Target, the flagellar biosynthesis regulatory protein FlaF: MYQFSYAEIMEDGVADAKDRERQALTRSIELLTLARQEEGYTRQAIEALFYTRRVWIRLIEDLKQPENQLDAELRANLISIAIWILKECDRIRKRQSTNFQGIIDVTTIIRDGLK

Starting design, a 94-residue minibinder: MSFSSYSAEEVLAKLFREGGGSFSSYKADLAKNGGDPEAYLKDYIEDLEEDDEDNDDIARFLRENIDDIAEFIGKFASSMSRSLDDIEEDEEDR

A model of the two together, with the target as the first chain:
Amino acid sequence: MYQFSYAEIMEDGVADAKDRERQALTRSIELLTLARQEEGYTRQAIEALFYTRRVWIRLIEDLKQPENQLDAELRANLISIAIWILKECDRIRKRQSTNFQGIIDVTTIIRDGLK
Amino acid sequence: MSFSSYSAEEVLAKLFREGGGSFSSYKADLAKNGGDPEAYLKDYIEDLEEDDEDNDDIARFLRENIDDIAEFIGKFASSMSRSLDDIEEDEEDR
Repeated sequence: MYQFSYAEIMEDGVADAKDRERQALTRSIELLTLARQEEGYTRQAIEALFYTRRVWIRLIEDLKQPENQLDAELRANLISIAIWILKECDRIRKRQSTNFQGIIDVTTIIRDGLK
Repeated sequence: MSFSSYSAEEVLAKLFREGGGSFSSYKADLAKNGGDPEAYLKDYIEDLEEDDEDNDDIARFLRENIDDIAEFIGKFASSMSRSLDDIEEDEEDR
């Protein structure tokens, strides 16, 4: 019980970070889903792409850290996938793609794998 | 430690089953660079450096970390090649 505060703080901090990442990915999916329904280059699409790119950049920052506890092979694969997300967002912004669904599908799979 | 372990193969297998054709441009991107994830990353960074302002924060982050990220991905290039084969199998199943 005396060490309860250390374990509780560490578990809360870790759980909060995981929840924040999952929430950010869920928000990206929500915004992209709305943007997909609007068709074309809308203000919703701009906001969704901007938010999505910043979420995935933050994940790359976390994945590249030496202290990251995930397996190194998994981190490398996730970083490569993240770069694809950034490129696909750029393509949509440049009207070279409309593949909101691909970003949604990949983001959903990664979010669910972070459980 | 409350984190769950994840495997690269588990994540990529889910991408095959649930992503389907929506993920096909990832395979196309890597094919342009000979299936080399490191080359693919460096090519994207070069493209970002040619853009003026749209991706300033992203380009700065990637430029500052390009050697670390590229070396990291390069260590696992063979694993990525196997994952591409799995993606191709999913497309053939359609």

The site on FlaF is mostly helical. The binder's first helix lies against target L74, N77, I81, V106 and I109, its second against W84, and its third against I83, L86 and K87. Its fourth runs from target R53 and I57 past K64 to A76 and S80. None of these binders has been made or assayed, so all structures and outcomes are computed predictions. Replacements are always in the binder, and the residues they touch are the target's.

The first mutant carries G to R at position 19, a loop site with no steady target contact. It ranks lower than the starting design, and no reliable complex is predicted. The contacts offer no explanation, although the loop may depend on glycine's small size or flexibility.

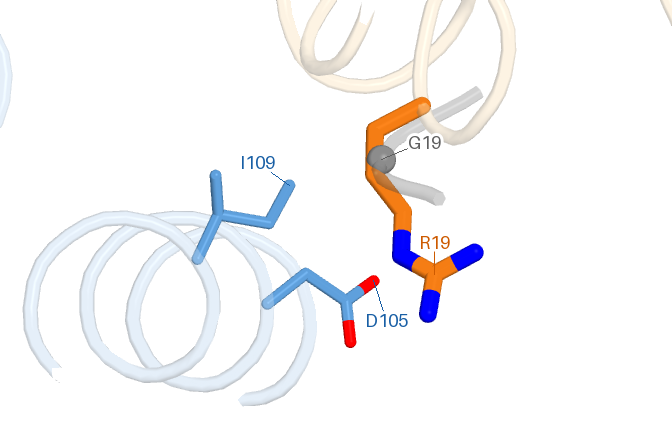
G to R at position 19 near target D105 and I109, with the old side chain gray, the new one orange and target residues blue. Dashes in these pictures mark polar contacts in a single prediction; the description keeps to bonds found in a majority of the models.

The replacement F to N at position 76 alters a fourth-helix residue that rests on target A72, E73 and A76. The mutant ranks worse, and its placement is uncertain. A small amide probably covers this patch less well than a ring.

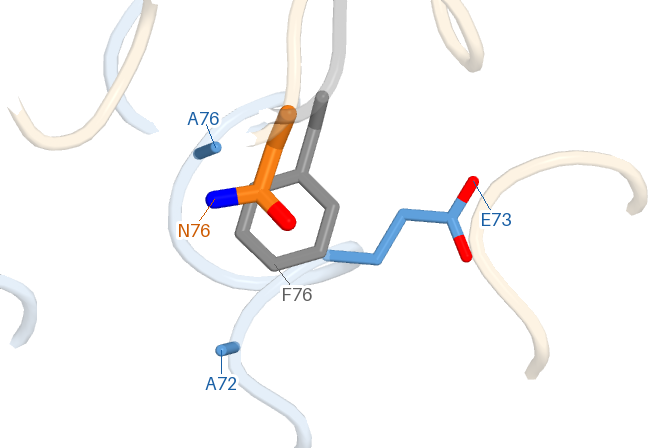
F to N at position 76, with target A72, E73 and A76.

Another mutant combines F to Q at position 3, K to E at 14, D to A at 54 and F to R at 72. Binder F3 has no steady partner, K14 lies on target I109, D54 grazes R53 and R93, and F72 covers R75, A76 and I79. The combination ranks lower, with no dependable binding mode. An arginine beside target R75 could be repelled, but that replacement is not isolated.

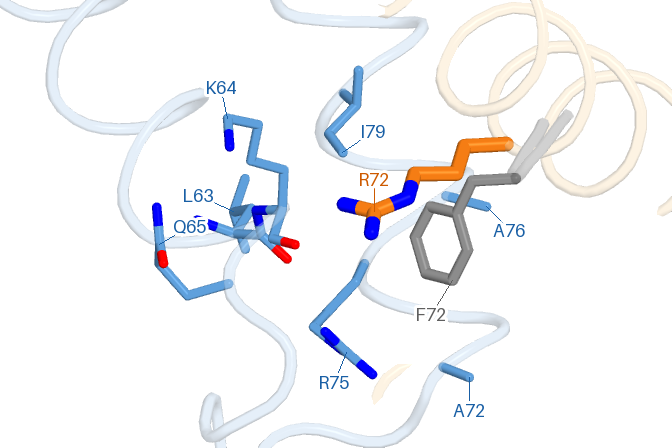
F to R at position 72, laid onto the earlier pose, with target residues including R75, A76 and I79.

V to P at position 11 comes with D to S at 29, F to L at 61 and F to W at 76. Binder V11 brushes target I109 and I110, D29 pairs with R91, F61 covers I57, I60, E61 and K64, and F76 covers A72, E73 and A76. This mutant ranks worse and cannot be placed with confidence. Proline in a helix and the removal of a salt bridge are both plausible causes.

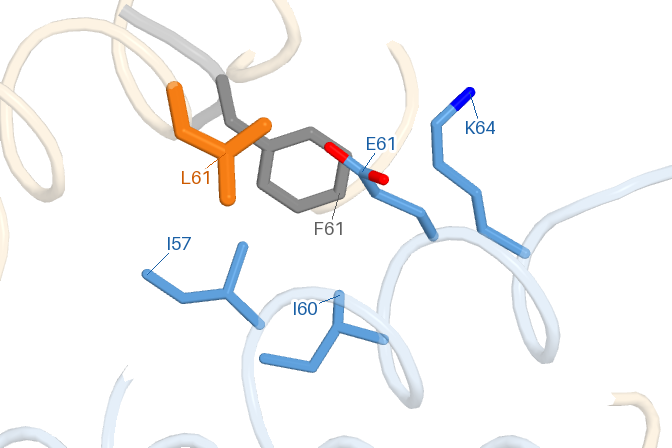
F to L at position 61, with target I57, I60, E61 and K64.

F to D at position 3 changes only the loop phenylalanine that lacks a steady partner. The ranking is essentially unchanged, and the starting design remains the running best. The aspartate finds no partner either, which probably explains the indifference.

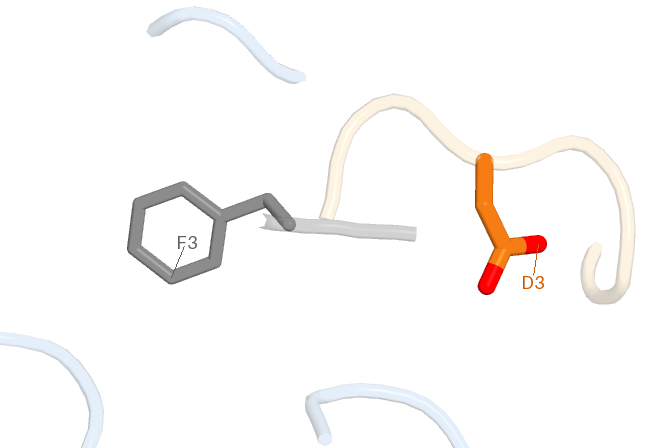
F to D at position 3, with the old binder laid onto the new pose and no target residue near enough to draw.

The next replacements are Y to I at position 6, L to V at 15, Y to Q at 44 and F to M at 72. Binder Y6 touches target G113 and L114, L15 touches I81, V106 and I109, and F72 touches R75, A76 and I79. Y44 lies on L86 and K87 and hydrogen-bonds to D90. The mutant ranks lower, without a trustworthy pose. Shrinking several contact residues at once may remove too much packing.

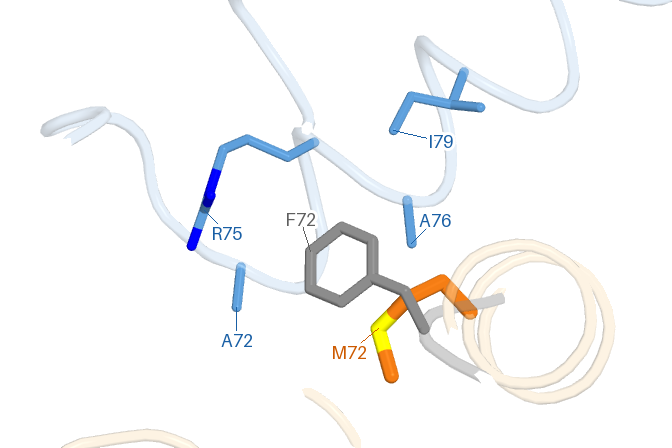
F to M at position 72, laid onto the earlier pose, with target A72, R75, A76 and I79.

F to I at position 23 is combined with D to I at 51, D to A at 57 and F to L at 76. Binder F23 contacts target W84 and V106, F76 covers the A72 patch, and the aspartates form salt bridges with K94 and R54, respectively. The result ranks worse, and the complex is again uncertain. The lost charge pairs, the lost rings or both could be responsible.

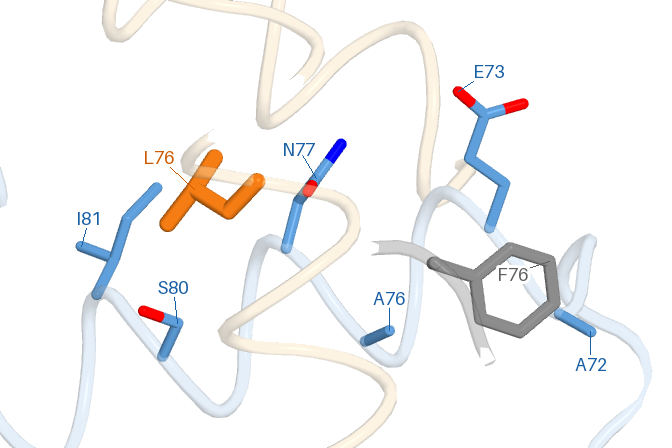
F to L at position 76, laid onto the earlier pose, with target residues including A72, E73 and A76.

A further mutant has F to M at position 3, Y to F at 44, F to H at 76 and M to F at 80. Binder F3 has no steady contact, Y44 meets target L86, K87 and D90, F76 meets A72, E73 and A76, and M80 meets N77. It ranks higher and becomes the running best. M3 now reaches target G113 and L114, and F44 keeps L86 and K87 without the hydrogen bond. H76 retains A72, and F80 rests on S80. The flexible methionine may help anchor the binder's N-terminus, though credit cannot be divided.

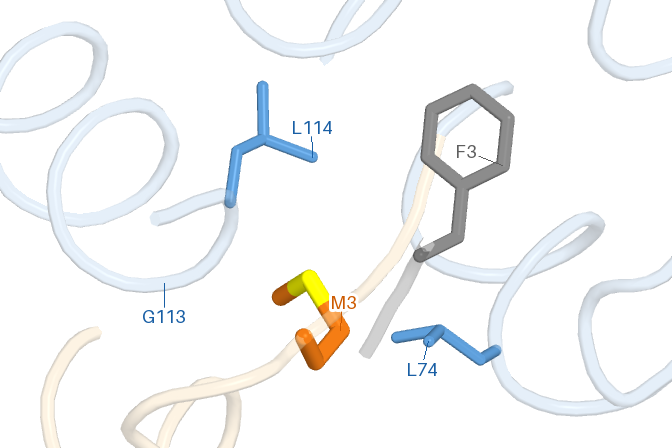
F to M at position 3, with the old binder laid onto the new pose, near target L74, G113 and L114.

D to F at position 68 alters a fourth-helix residue with no steady target contact. The mutant ranks better and is carried forward. F68 lies against target K64, and binder Y26 gains packing with S80. The ring probably covers the lysine's nonpolar stem, which aspartate does poorly despite its opposite charge.

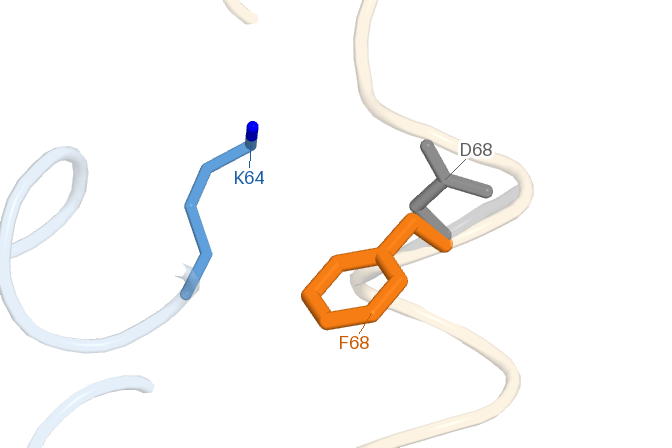
D to F at position 68, with target K64.

G to H at position 19 accompanies S to L at 25, I to Y at 58 and F to Q at 80. Binder G19 and F80 only graze target D105 and S80, respectively, while S25 hydrogen-bonds to W84 and I58 lies on R53 and I57. This set ranks far lower. H19 meets target D105 and I109, Y58 hydrogen-bonds to R53 and Q80 to E73, but L25 loses the bond to W84. Backbone hydrogen bonds to target N99 and K94 also disappear, so the new contacts may come at the expense of the wider fit.

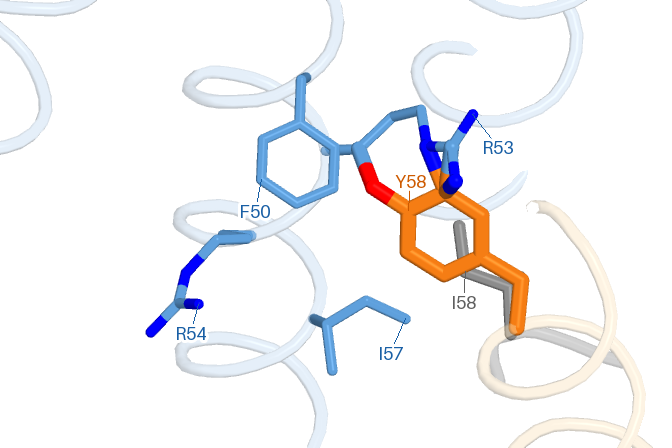
I to Y at position 58, with target F50, R53, R54 and I57.

The following mutant carries S to N at position 2, V to L at 11, F to M at 72 and H to F at 76. Binder S2 skims target K18, L70 and L114, and V11 skims L74, L78 and I110. F72 covers A72, R75, A76 and I79, and H76 touches A72. It ranks higher, taking over as the running best. N2 remains peripheral, but the longer L11 settles on target L74 and L78. M72 keeps A76 and I79 and adds a backbone hydrogen bond to S80, while F76 lies on N77 and S80. Closer nonpolar packing is a likely reason. Since M72 also appeared in a lower-ranking mutant, the accompanying replacements evidently matter.

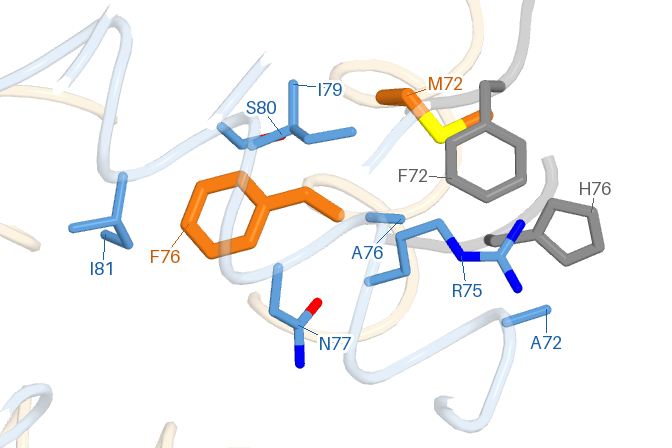
F to M at position 72 and H to F at 76, with target residues including A76, N77, I79 and S80.

L to N at position 12 is joined by G to M at 19, D to E at 51 and I to S at 73. Binder L12 rests on target N77 and I73 on S80, G19 skims the V106 region, and D51 pairs with K94 near the like-charged D90. The mutant ranks worse. E51 adds a salt bridge to target R93 and M19 reaches W84 and V106, but N12 and S73 scarcely meet their partners. Binder L11 also leaves target L78, and L15 leaves I109, suggesting that lost packing outweighs the gains.

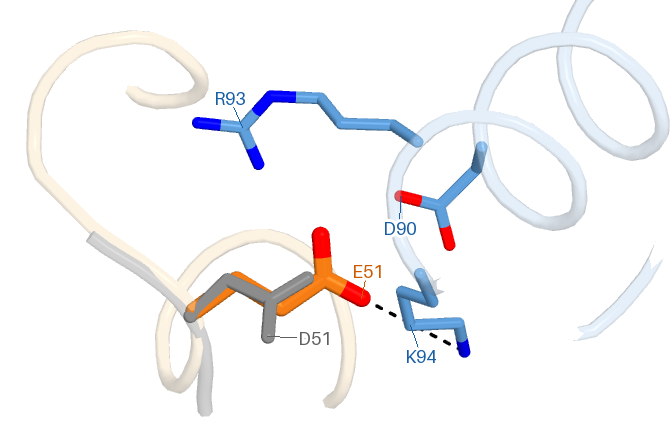
D to E at position 51, with target D90, R93 and K94.

Another set comprises S to E at position 4, L to D at 48, M to F at 72 and I to Q at 73. Binder S4 brushes target G113 and K115, L48 lies on D90, M72 meets A76, I79 and S80, and I73 meets S80. It ranks much lower, with no credible docking arrangement. An aspartate facing target D90 could be repelled, although the other replacements may contribute.

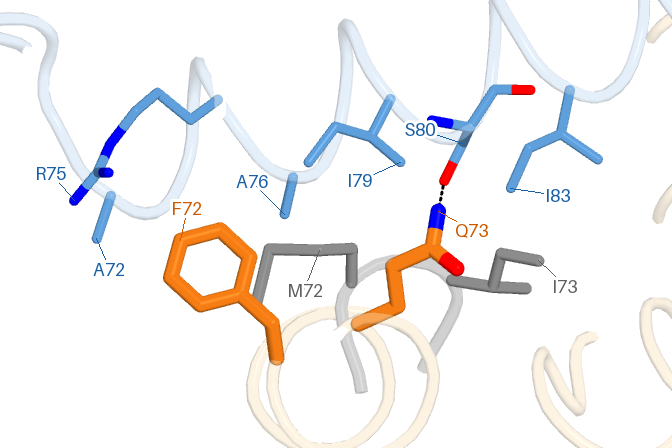
M to F at position 72 and I to Q at 73, with target residues including A76, I79, S80 and I83.

F to Q at position 44 replaces the ring lying on target L86 and K87. On its own, this mutant ranks far worse. Q44 keeps only K87, while binder Y26 loses target S80 and Y40 loses K87. An aromatic ring here probably both covers L86 and steadies neighboring contacts, consistent with tyrosine and phenylalanine each being accommodated.

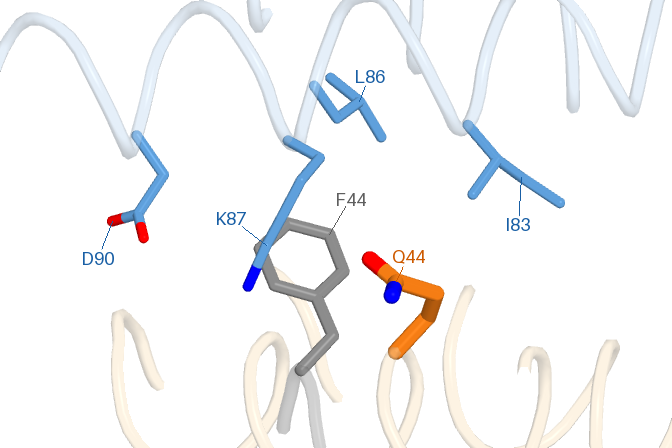
F to Q at position 44, with target I83, L86, K87 and D90.

M to P at position 1 comes with S to M at 4, L to A at 15 and L to F at 62. Binder M1 touches target L59, L63 and L114, and its backbone hydrogen-bonds to E21 and N68. L15 covers I81, V106 and I109, while S4 grazes G113 and K115 and L62 grazes I83. The ranking is much lower. The binder shifts, P1 and M4 have no steady partners, A15 keeps only V106, and Y6 loses I109 and G113. F62 gains target I57, I60, I83 and L86, apparently too little to offset the loosened N-terminal region.

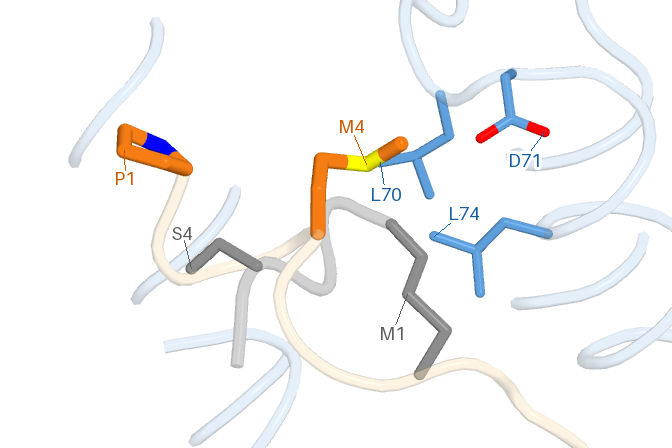
M to P at position 1 and S to M at 4, with the old binder laid onto the new pose, near target L70, D71 and L74.

A to S at position 8 is combined with S to D at 22, F to I at 61 and M to F at 72. Binder A8 touches target E73 and L74, S22 touches W84, F61 covers I57, I60 and E61, and M72 meets A76, I79 and S80. This mutant ranks far lower. S8 hydrogen-bonds to target N77 and the D22 backbone to N99, but I61 loses I60. F72 regains R75 and gives up the bond to S80, as does binder Y26. Looser contact around S80 and I60 may be responsible, though no replacement is isolated.

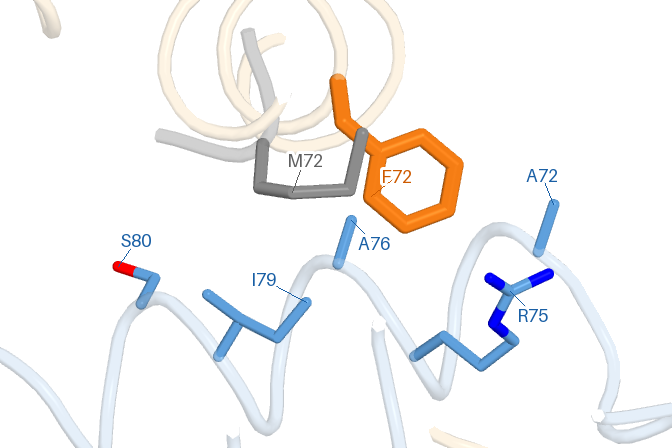
M to F at position 72, with target A72, R75, A76, I79 and S80.

The best design overall carries N2, M3, L11, F44, F68, M72 and F80, with position 76 restored to phenylalanine. It ranks far higher than the start, and its interface is predicted with confidence.

Final design: MNMSSYSAEELLAKLFREGGGSFSSYKADLAKNGGDPEAYLKDFIEDLEEDDEDNDDIARFLRENIDFIAEMIGKFASSFSRSLDDIEEDEEDR

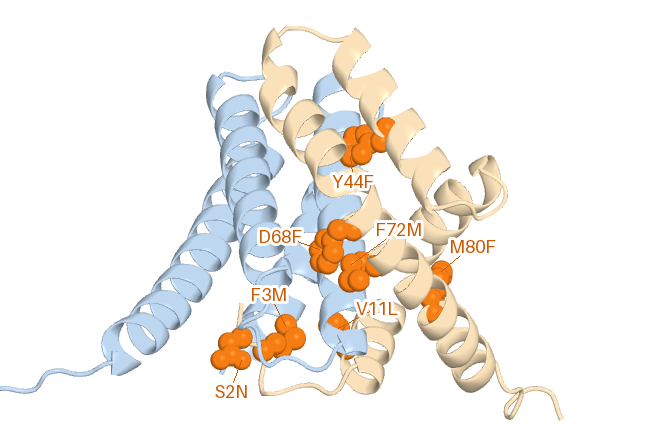
The final complex, with the target pale blue, the binder pale orange and side chains that differ from the start as orange spheres.

Against FlaF, the predictions favor nonpolar coverage along the helices. Single replacements give the clearest evidence: an aromatic ring at binder position 44 over target L86 and K87, phenylalanine at 68 against K64, and phenylalanine over asparagine at 76. Combined replacements suggest, less firmly, M1, M3, L11 and L15 on the surface that includes target L74, L78, I109 and L114, with F61 on I57 and I60, and M72 and I73 around I79 and S80. The favored model also keeps a hydrogen bond from binder S25 to target W84, and salt bridges from D29 to R91 and D51 to K94. The predictions disfavor polar or smaller substitutes at the packing positions and bulky residues in place of binder G19, and an acid facing target D90 is suspect. New hydrogen bonds or salt bridges do not appear to compensate when established contacts are lost.